The target is a putative tRNA-m1A22 methylase from Lactobacillales, possibly one domain of it. The binding site spans several loops and the helices beside them.

Target sequence: MDHKQLSKRLERVGEFVPKNAILADIGSDHAYLPANLILNKQIQTAIAGEVVEGPYQSAKHLVAELNLTKQISVRKGDGLEVINSSDNVTAISICGMGGTLIRDILNRGYLQRRLSGKEVLILQANIGEQTLRMWLVDHNYIIENEEIIYENEKTYEIIVAIKSDKNIPLTEEEIMFGPILLKNRTVIFKEKWESELKQDKNILKQLKKSTKDVSQKIADINKKIEMVEEVLK

Starting 87-residue minibinder: DFYEFYFAYKDNKEAFIEELKEFLDKLDPEDAEYLLLLALLNDDPEAFKAFLKENPDKMSEEFYDALENFFYYDPDEFVDALESALN

This is the structural model for those sequences.
Amino acid sequence: MDHKQLSKRLERVGEFVPKNAILADIGSDHAYLPANLILNKQIQTAIAGEVVEGPYQSAKHLVAELNLTKQISVRKGDGLEVINSSDNVTAISICGMGGTLIRDILNRGYLQRRLSGKEVLILQANIGEQTLRMWLVDHNYIIENEEIIYENEKTYEIIVAIKSDKNIPLTEEEIMFGPILLKNRTVIFKEKWESELKQDKNILKQLKKSTKDVSQKIADINKKIEMVEEVLK
Amino acid sequence: DFYEFYFAYKDNKEAFIEELKEFLDKLDPEDAEYLLLLALLNDDPEAFKAFLKENPDKMSEEFYDALENFFYYDPDEFVDALESALN
Repeated sequence: MDHKQLSKRLERVGEFVPKNAILADIGSDHAYLPANLILNKQIQTAIAGEVVEGPYQSAKHLVAELNLTKQISVRKGDGLEVINSSDNVTAISICGMGGTLIRDILNRGYLQRRLSGKEVLILQANIGEQTLRMWLVDHNYIIENEEIIYENEKTYEIIVAIKSDKNIPLTEEEIMFGPILLKNRTVIFKEKWESELKQDKNILKQLKKSTKDVSQKIADINKKIEMVEEVLK
Repeated sequence: DFYEFYFAYKDNKEAFIEELKEFLDKLDPEDAEYLLLLALLNDDPEAFKAFLKENPDKMSEEFYDALENFFYYDPDEFVDALESALN
């Protein structure tokens, strides 16, 4: 993967970025996504945020090598701290991380007033999407779109969210499975949850053999198994 | 620093998996399986951290910090690494 040919996952994330958006890509991998979008003329300006010196320098080197230093601002900082109100960011992408980490990045940025409420959020958690959906609903975001993708023997979910003046609650099922994914029930969605069901049943079996105090974990996974079985009917 | 260790890991998975195997070999088999179950359940970091505190002398403090943060930053990749190390 590079700035010319993104992974299928990141290519699809890029397709959700509105034309002419001012993008902040948080924890960008070598700034590949923002560089790709600018070279394809989908957007004109972006921020690439990195928390660590190595990735920060790698992104800076790519941006300089491509002569994009006027279009892409590479910034070192933790999560949304790289964004200032004067940047007028209209889209934020956060991809390739655990859902708990993405939630914490969003929550810190929310508390620090780094989220104006004008931004479309384009989020791709590798796992823990339920935690992320809960945070979105709790902060008056509407999940406007979702997609599930298969690549390299893994499935990936993309969540597109916008801020609303209204709180629109989601059911427990919509939080677990995704409100849009649940409506669409694509082949990839069904295959993911069939695989998860097999794994969950195996986890339950192993928990029942454990000498640890796991009674709550057993209850929780039994509930998940029942929900997944119902959705797959 | 830990952040630099984790991001350097993304370029050197084989070395991390070898350290992980060494750590897992020092655990009782039941504890190694339980660590995997905690990771698969995607429990909050406190449950994972509490498990590591019960095994304080198995690896360096820096490696324990690396495990906690690896799971936090990329739980899916951590599960894959852990499964590879358990074989």

Initially, binder helix 3 lies against target I203, Q206 and K217, helices 5 and 6 meet target G98, L101, I127 and K154, and helix 1 touches target V52 and P55. All structures and changes in binding are computed, not measured. Each variant is built on the best design so far, the parent, and substitutions are always in the binder.

## Variant 1

When L to Q at position 41 and N to Y at position 55 are introduced, predicted binding improves, and this variant becomes the parent. Q41 gives up the leucine's packing on target I203 and K217, and Y55 makes no lasting contact. The binder shifts, bringing its E33 to target N202 and Q206, which may explain the gain.

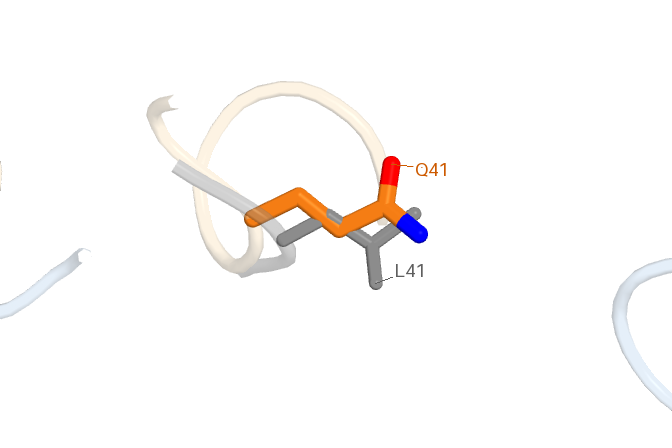
L to Q at position 41, with the old side chain gray and the new orange; target residues, blue elsewhere, are too distant to appear. These views use one predicted model apiece and draw its polar contacts as dashes; the discussion ignores those that don't recur across predictions.

## Variant 2

Should D to S at position 28 and L to I at position 37 be adopted, the target is expected to be held more weakly. S28 loses a salt bridge to target K212, while I37 keeps target I203 but trades I221 for L207. Either change could be responsible, and the parent stays.

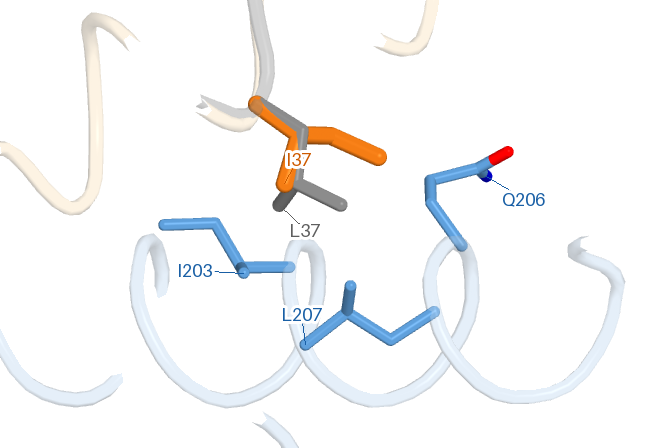
L to I at position 37, beside target I203, Q206 and L207.

## Variant 3

Owing to D to S at position 28, A to G at 39 and P to I at 45, the modelled complex weakens greatly. The binder sits differently, and these positions lose contact with target K212, I127 and T100. Glycine may also loosen helix 3. The parent is retained.

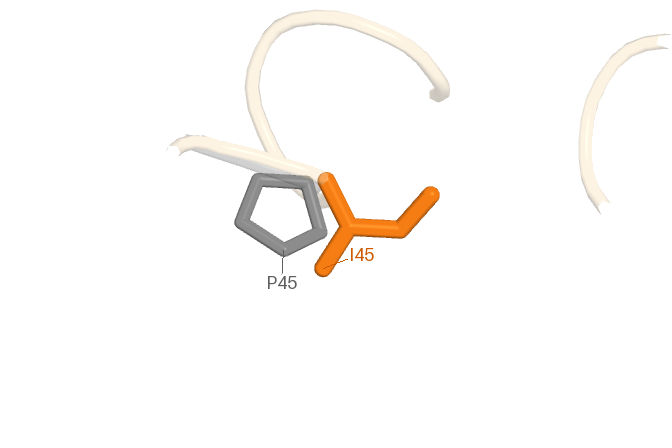
P to I at position 45, with no target residue near enough to draw.

## Variant 4

With Y to F at position 3, E to R at 30 and A to G at 39 in place, the binder is predicted to fall far below the parent, which stands. The original residues touch target V52, S210 and I127, respectively. The variant cannot be placed reliably, so its contacts offer no explanation.

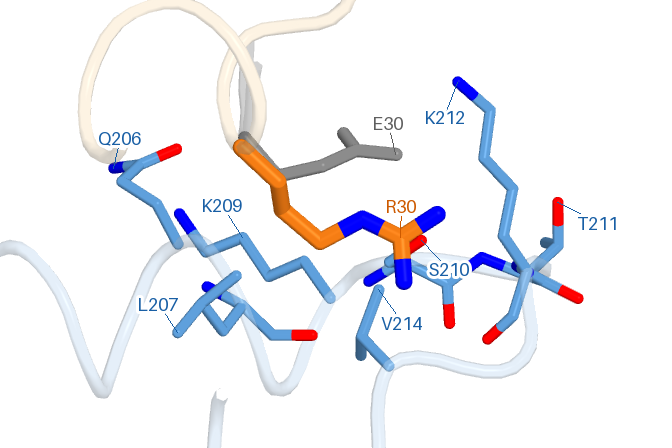
E to R at position 30, overlaid on the parent's pose near target L207, S210 and K212.

## Variant 5

The substitutions A to S at position 39, P to E at 45 and Y to W at 72 severely compromise predicted affinity and are dropped. In the parent, P45 and Y72 rest on target T100, and Y72 hydrogen-bonds to target D104. Tryptophan may be too bulky here, but no dependable binding arrangement emerges to confirm it.

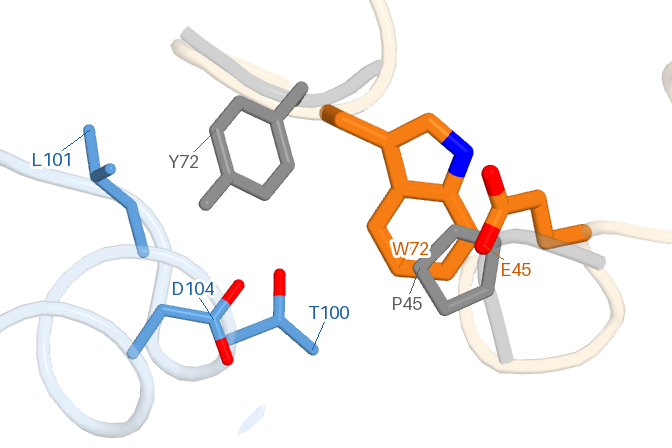
Y to W at position 72 and P to E at 45, with target T100, L101 and D104.

## Variant 6

When F to K at position 5, L to R at 40 and E to N at 83 are introduced, predicted binding improves greatly, giving a new parent. L40 only grazes the target, whereas R40 forms salt bridges with target E196 and D200, hydrogen-bonds to Q199 and lies against I203. K5 makes no steady contact, and N83 loses a hydrogen bond to target Q199. Pairing arginine with this acidic patch is the likeliest cause, despite target K224 nearby, though it is not tested alone.

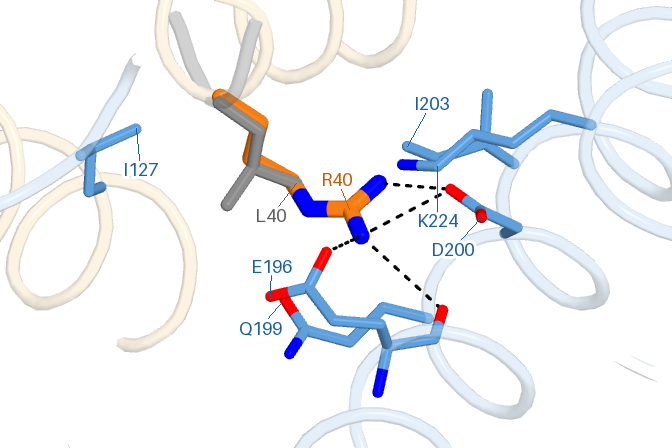
L to R at position 40, among target E196, Q199, D200, I203 and K224.

## Variant 7

Should Q to F at position 41, D to H at 43 and D to S at 76 be adopted, a weaker hold on the target is predicted. F41 reaches target Q130, M176 and K224, and H43 hydrogen-bonds to target G99 and T100. However, S76 reduces the salt bridge with target K154 to a hydrogen bond, and binder N42 loses its bond to target G99. The losses may outweigh the additions, and the parent stays.

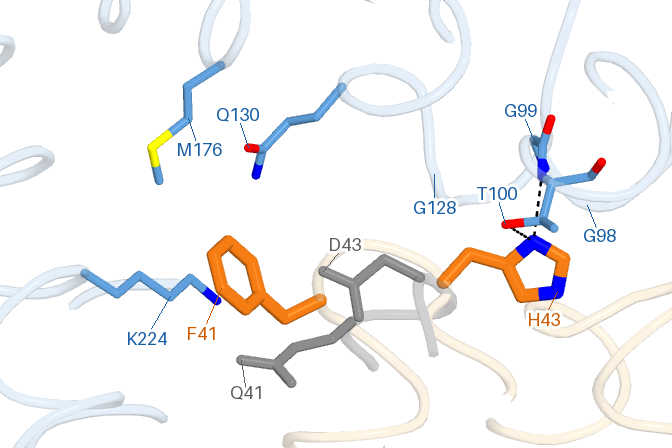
D to H at position 43 and Q to F at 41, with target G99, T100, Q130 and M176.

## Variant 8

Owing to A to F at position 39, R to N at 40 and P to I at 75, the modelled complex weakens sharply. N40 still hydrogen-bonds to target Q199, but the short, neutral amide cannot form salt bridges with E196 and D200, a plausible cost. The binder also shifts, and its I75 loses target G98. None is kept.

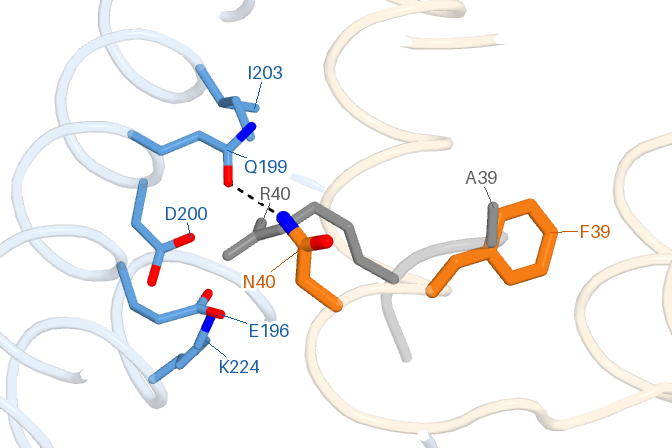
R to N at position 40 and A to F at 39, with target E196, Q199 and D200.

## Variant 9

With E to K at position 30 and D to N at 76 in place, the binder is predicted to roughly match the parent, which is retained. K30 still touches target S210. N76 keeps its packing but loses the salt bridge to target K154, and binder E77 forms one instead, perhaps compensating.

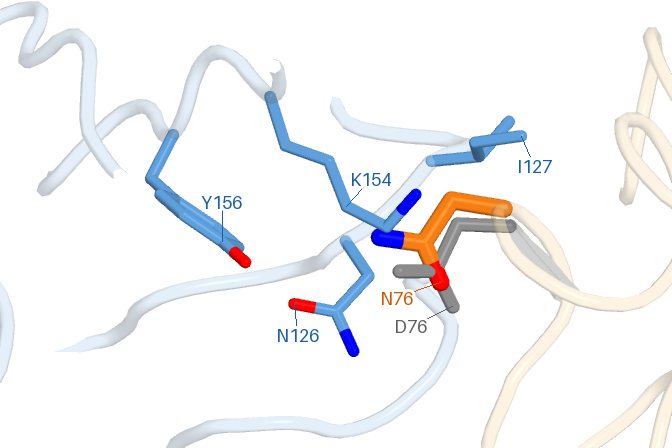
D to N at position 76, beside target N126, I127 and K154.

## Variant 10

The substitutions Y to F at position 34, L to A at 37 and Y to S at 72 greatly reduce predicted affinity and are discarded. The binder shifts, and its F34 moves from target K217 to the stretch from L207 to V214. A37 only brushes target I203, and S72 loses target G98, T100 and L101. The smaller side chains probably leave both patches poorly covered.

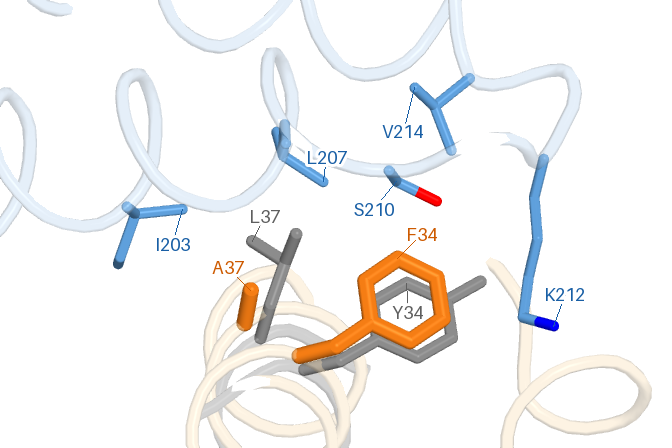
Y to F at position 34 and L to A at 37, with target I203, L207 and V214.

## Variant 11

When F to K at position 2, A to V at 39 and F to I at 63 are introduced, predicted binding improves, and all three carry forward. Positions 2 and 63 have no lasting target contact before or after, and V39, like the alanine, only skims target I127. The contacts do not explain the gain.

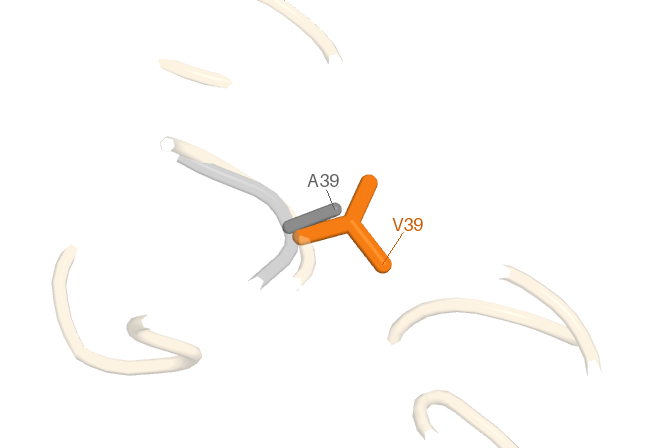
A to V at position 39, with no target residue near enough to draw.

## Variant 12

Should L to F at position 38, Y to D at 72 and D to K at 76 be adopted, the target is expected to be held far more weakly. The binder shifts, and D72 loses the backbone hydrogen bond to target G98 and most of the tyrosine's packing. K76 replaces the salt bridge to target K154 with a like charge. Both changes probably hurt, and the parent stands.

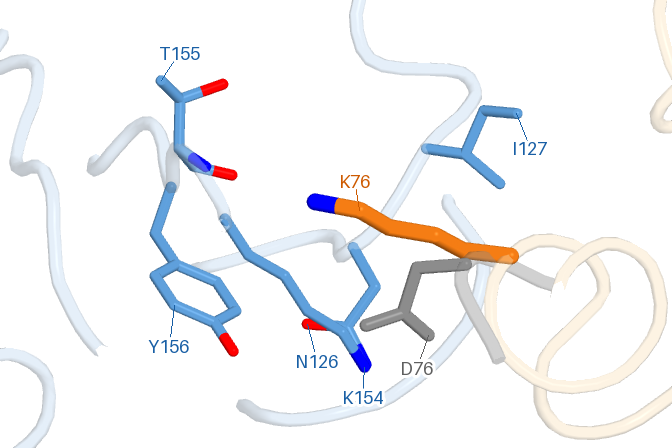
D to K at position 76, beside target N126, I127, K154 and T155.

## Variant 13

Owing to E to M at position 33 and N to L at 42, the modelled complex weakens greatly. M33 adds packing on target I203, but L42 lacks the amide that hydrogen-bonds to the backbone of target G99 and T100. Leaving those polar groups unpartnered is the likelier cause. Neither substitution is kept.

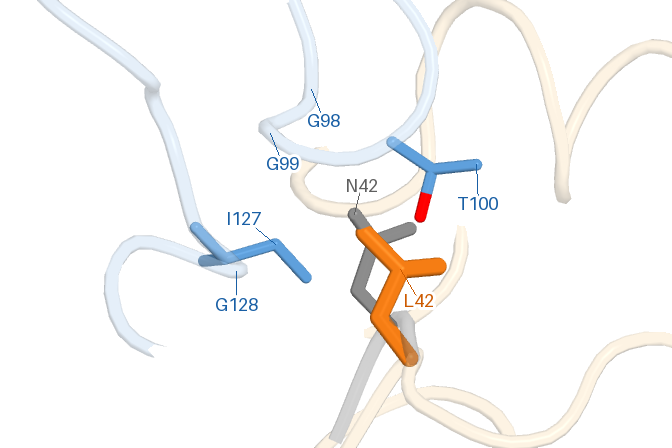
N to L at position 42, with target G99, T100, I127 and G128.

## Variant 14

With L to I at position 37, R to Y at 40 and P to E at 75 in place, the binder is predicted to fall far short of the parent, which remains. Its placement is too uncertain to read new contacts. Tyrosine lacks the charge that pairs with target E196 and D200, and glutamate may be a poor replacement for proline against target G98 and I127.

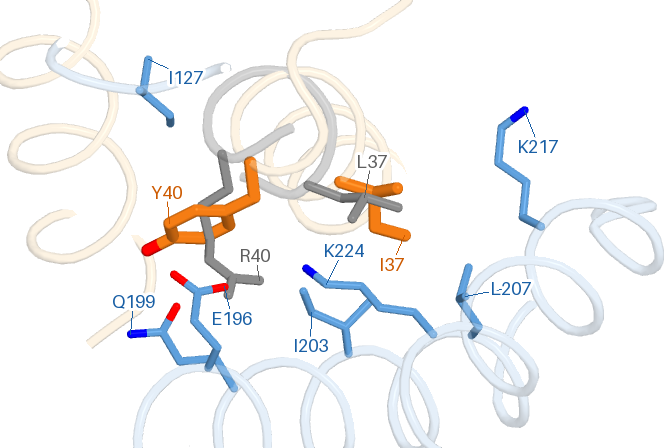
R to Y at position 40 and L to I at 37, with target E196, Q199 and I203.

## Variant 15

The substitutions E to M at position 30, L to I at 36 and Y to F at 73 leave predicted affinity about the same, and the parent stays. M30 adds packing on target L207, K212 and V214, possibly offsetting the contact that binder positions 36 and 40 lose with target I203. F73 still rests on target L101, suggesting the hydroxyl is dispensable.

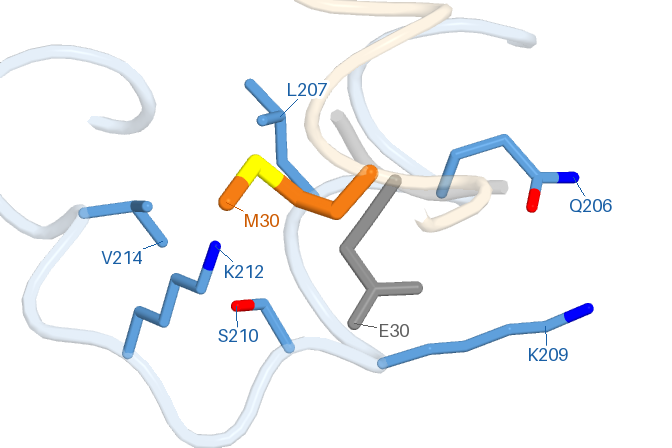
E to M at position 30, beside target L207, S210, K212 and V214.

## Variant 16

When Y to K at position 3 and V to F at 39 are introduced, predicted binding declines, so neither is kept. K3 stays on target V52 and adds a salt bridge to target D78. F39 still only grazes target I127, while binder L36 and R40 lose target I203, perhaps because the larger ring disturbs helix 3.

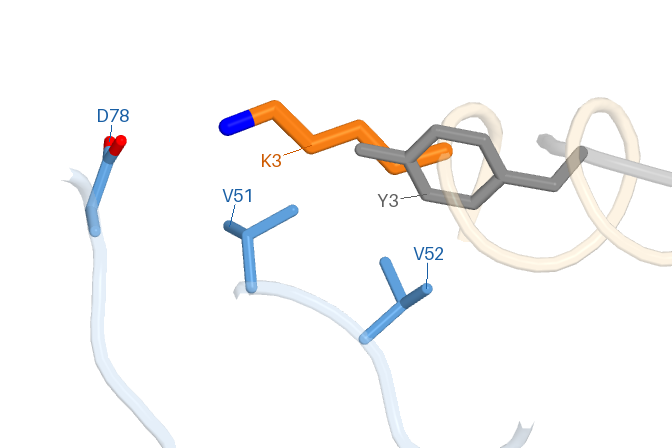
Y to K at position 3, with target V51, V52 and D78.

## Variant 17

Owing to E to Y at position 30, P to S at 45 and E to W at 54, the modelled complex weakens sharply, and the parent is retained. Y30 adds contact with target Q206 and K209, and position 54 stays off the interface. S45 loses the proline's packing on target T100, a possible cause.

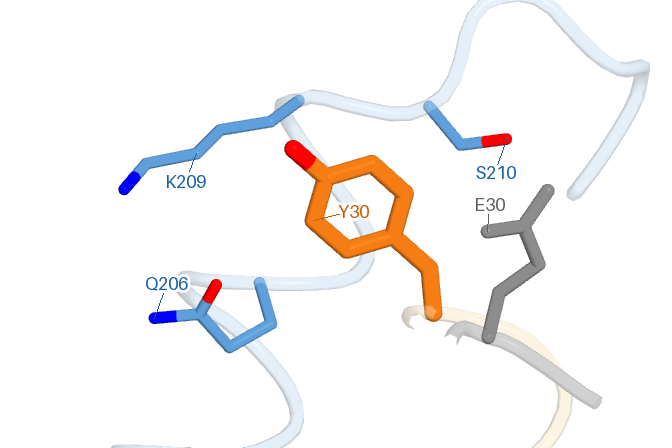
E to Y at position 30, beside target Q206, K209 and S210.

## The resulting design

Variant 11 is the best overall, with a confidently modelled interface and far better predicted binding than the start. It carries the substitutions of variants 1, 6 and 11, which give K2, K5, V39, R40, Q41, Y55, I63 and N83.

Final sequence: DKYEKYFAYKDNKEAFIEELKEFLDKLDPEDAEYLLLLVRQNDDPEAFKAFLKEYPDKMSEEIYDALENFFYYDPDEFVDALNSALN

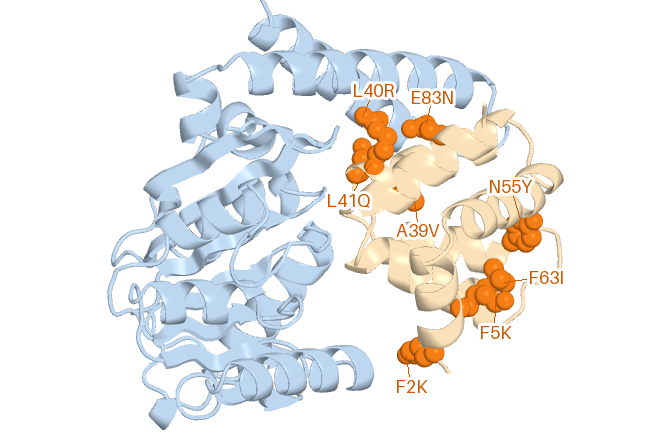
The final complex, with the target pale blue, the binder pale orange and side chains that differ from the start as orange spheres.

## What the target favors

Every variant combines substitutions, so preferences at single positions are inferences. The predictions favor a long, positive side chain at binder position 40, where arginine meets target E196 and D200. Opposite target K154 they favor acidic residues, here binder D76 and D80, although a neutral amide at 76 seems tolerable when a neighboring acid takes over.

Around target G98 to L101 and I127, the predictions favor an amide at binder position 42 for bonding to the target backbone, tyrosine at 72, an aromatic ring at 73, and compact prolines at 45 and 75. On binder helix 3 they favor leucine at 37 against target I203, and valine at 39 for reasons the contacts leave open. Position 30 accepts glutamate, lysine or methionine.

The predictions argue against removing the charge at binder position 40, placing leucine at 42 or lysine at 76, using glycine or phenylalanine at 39, and replacing L37, P45, Y72 or P75. Extra contacts elsewhere are not expected to make up for losing these central ones.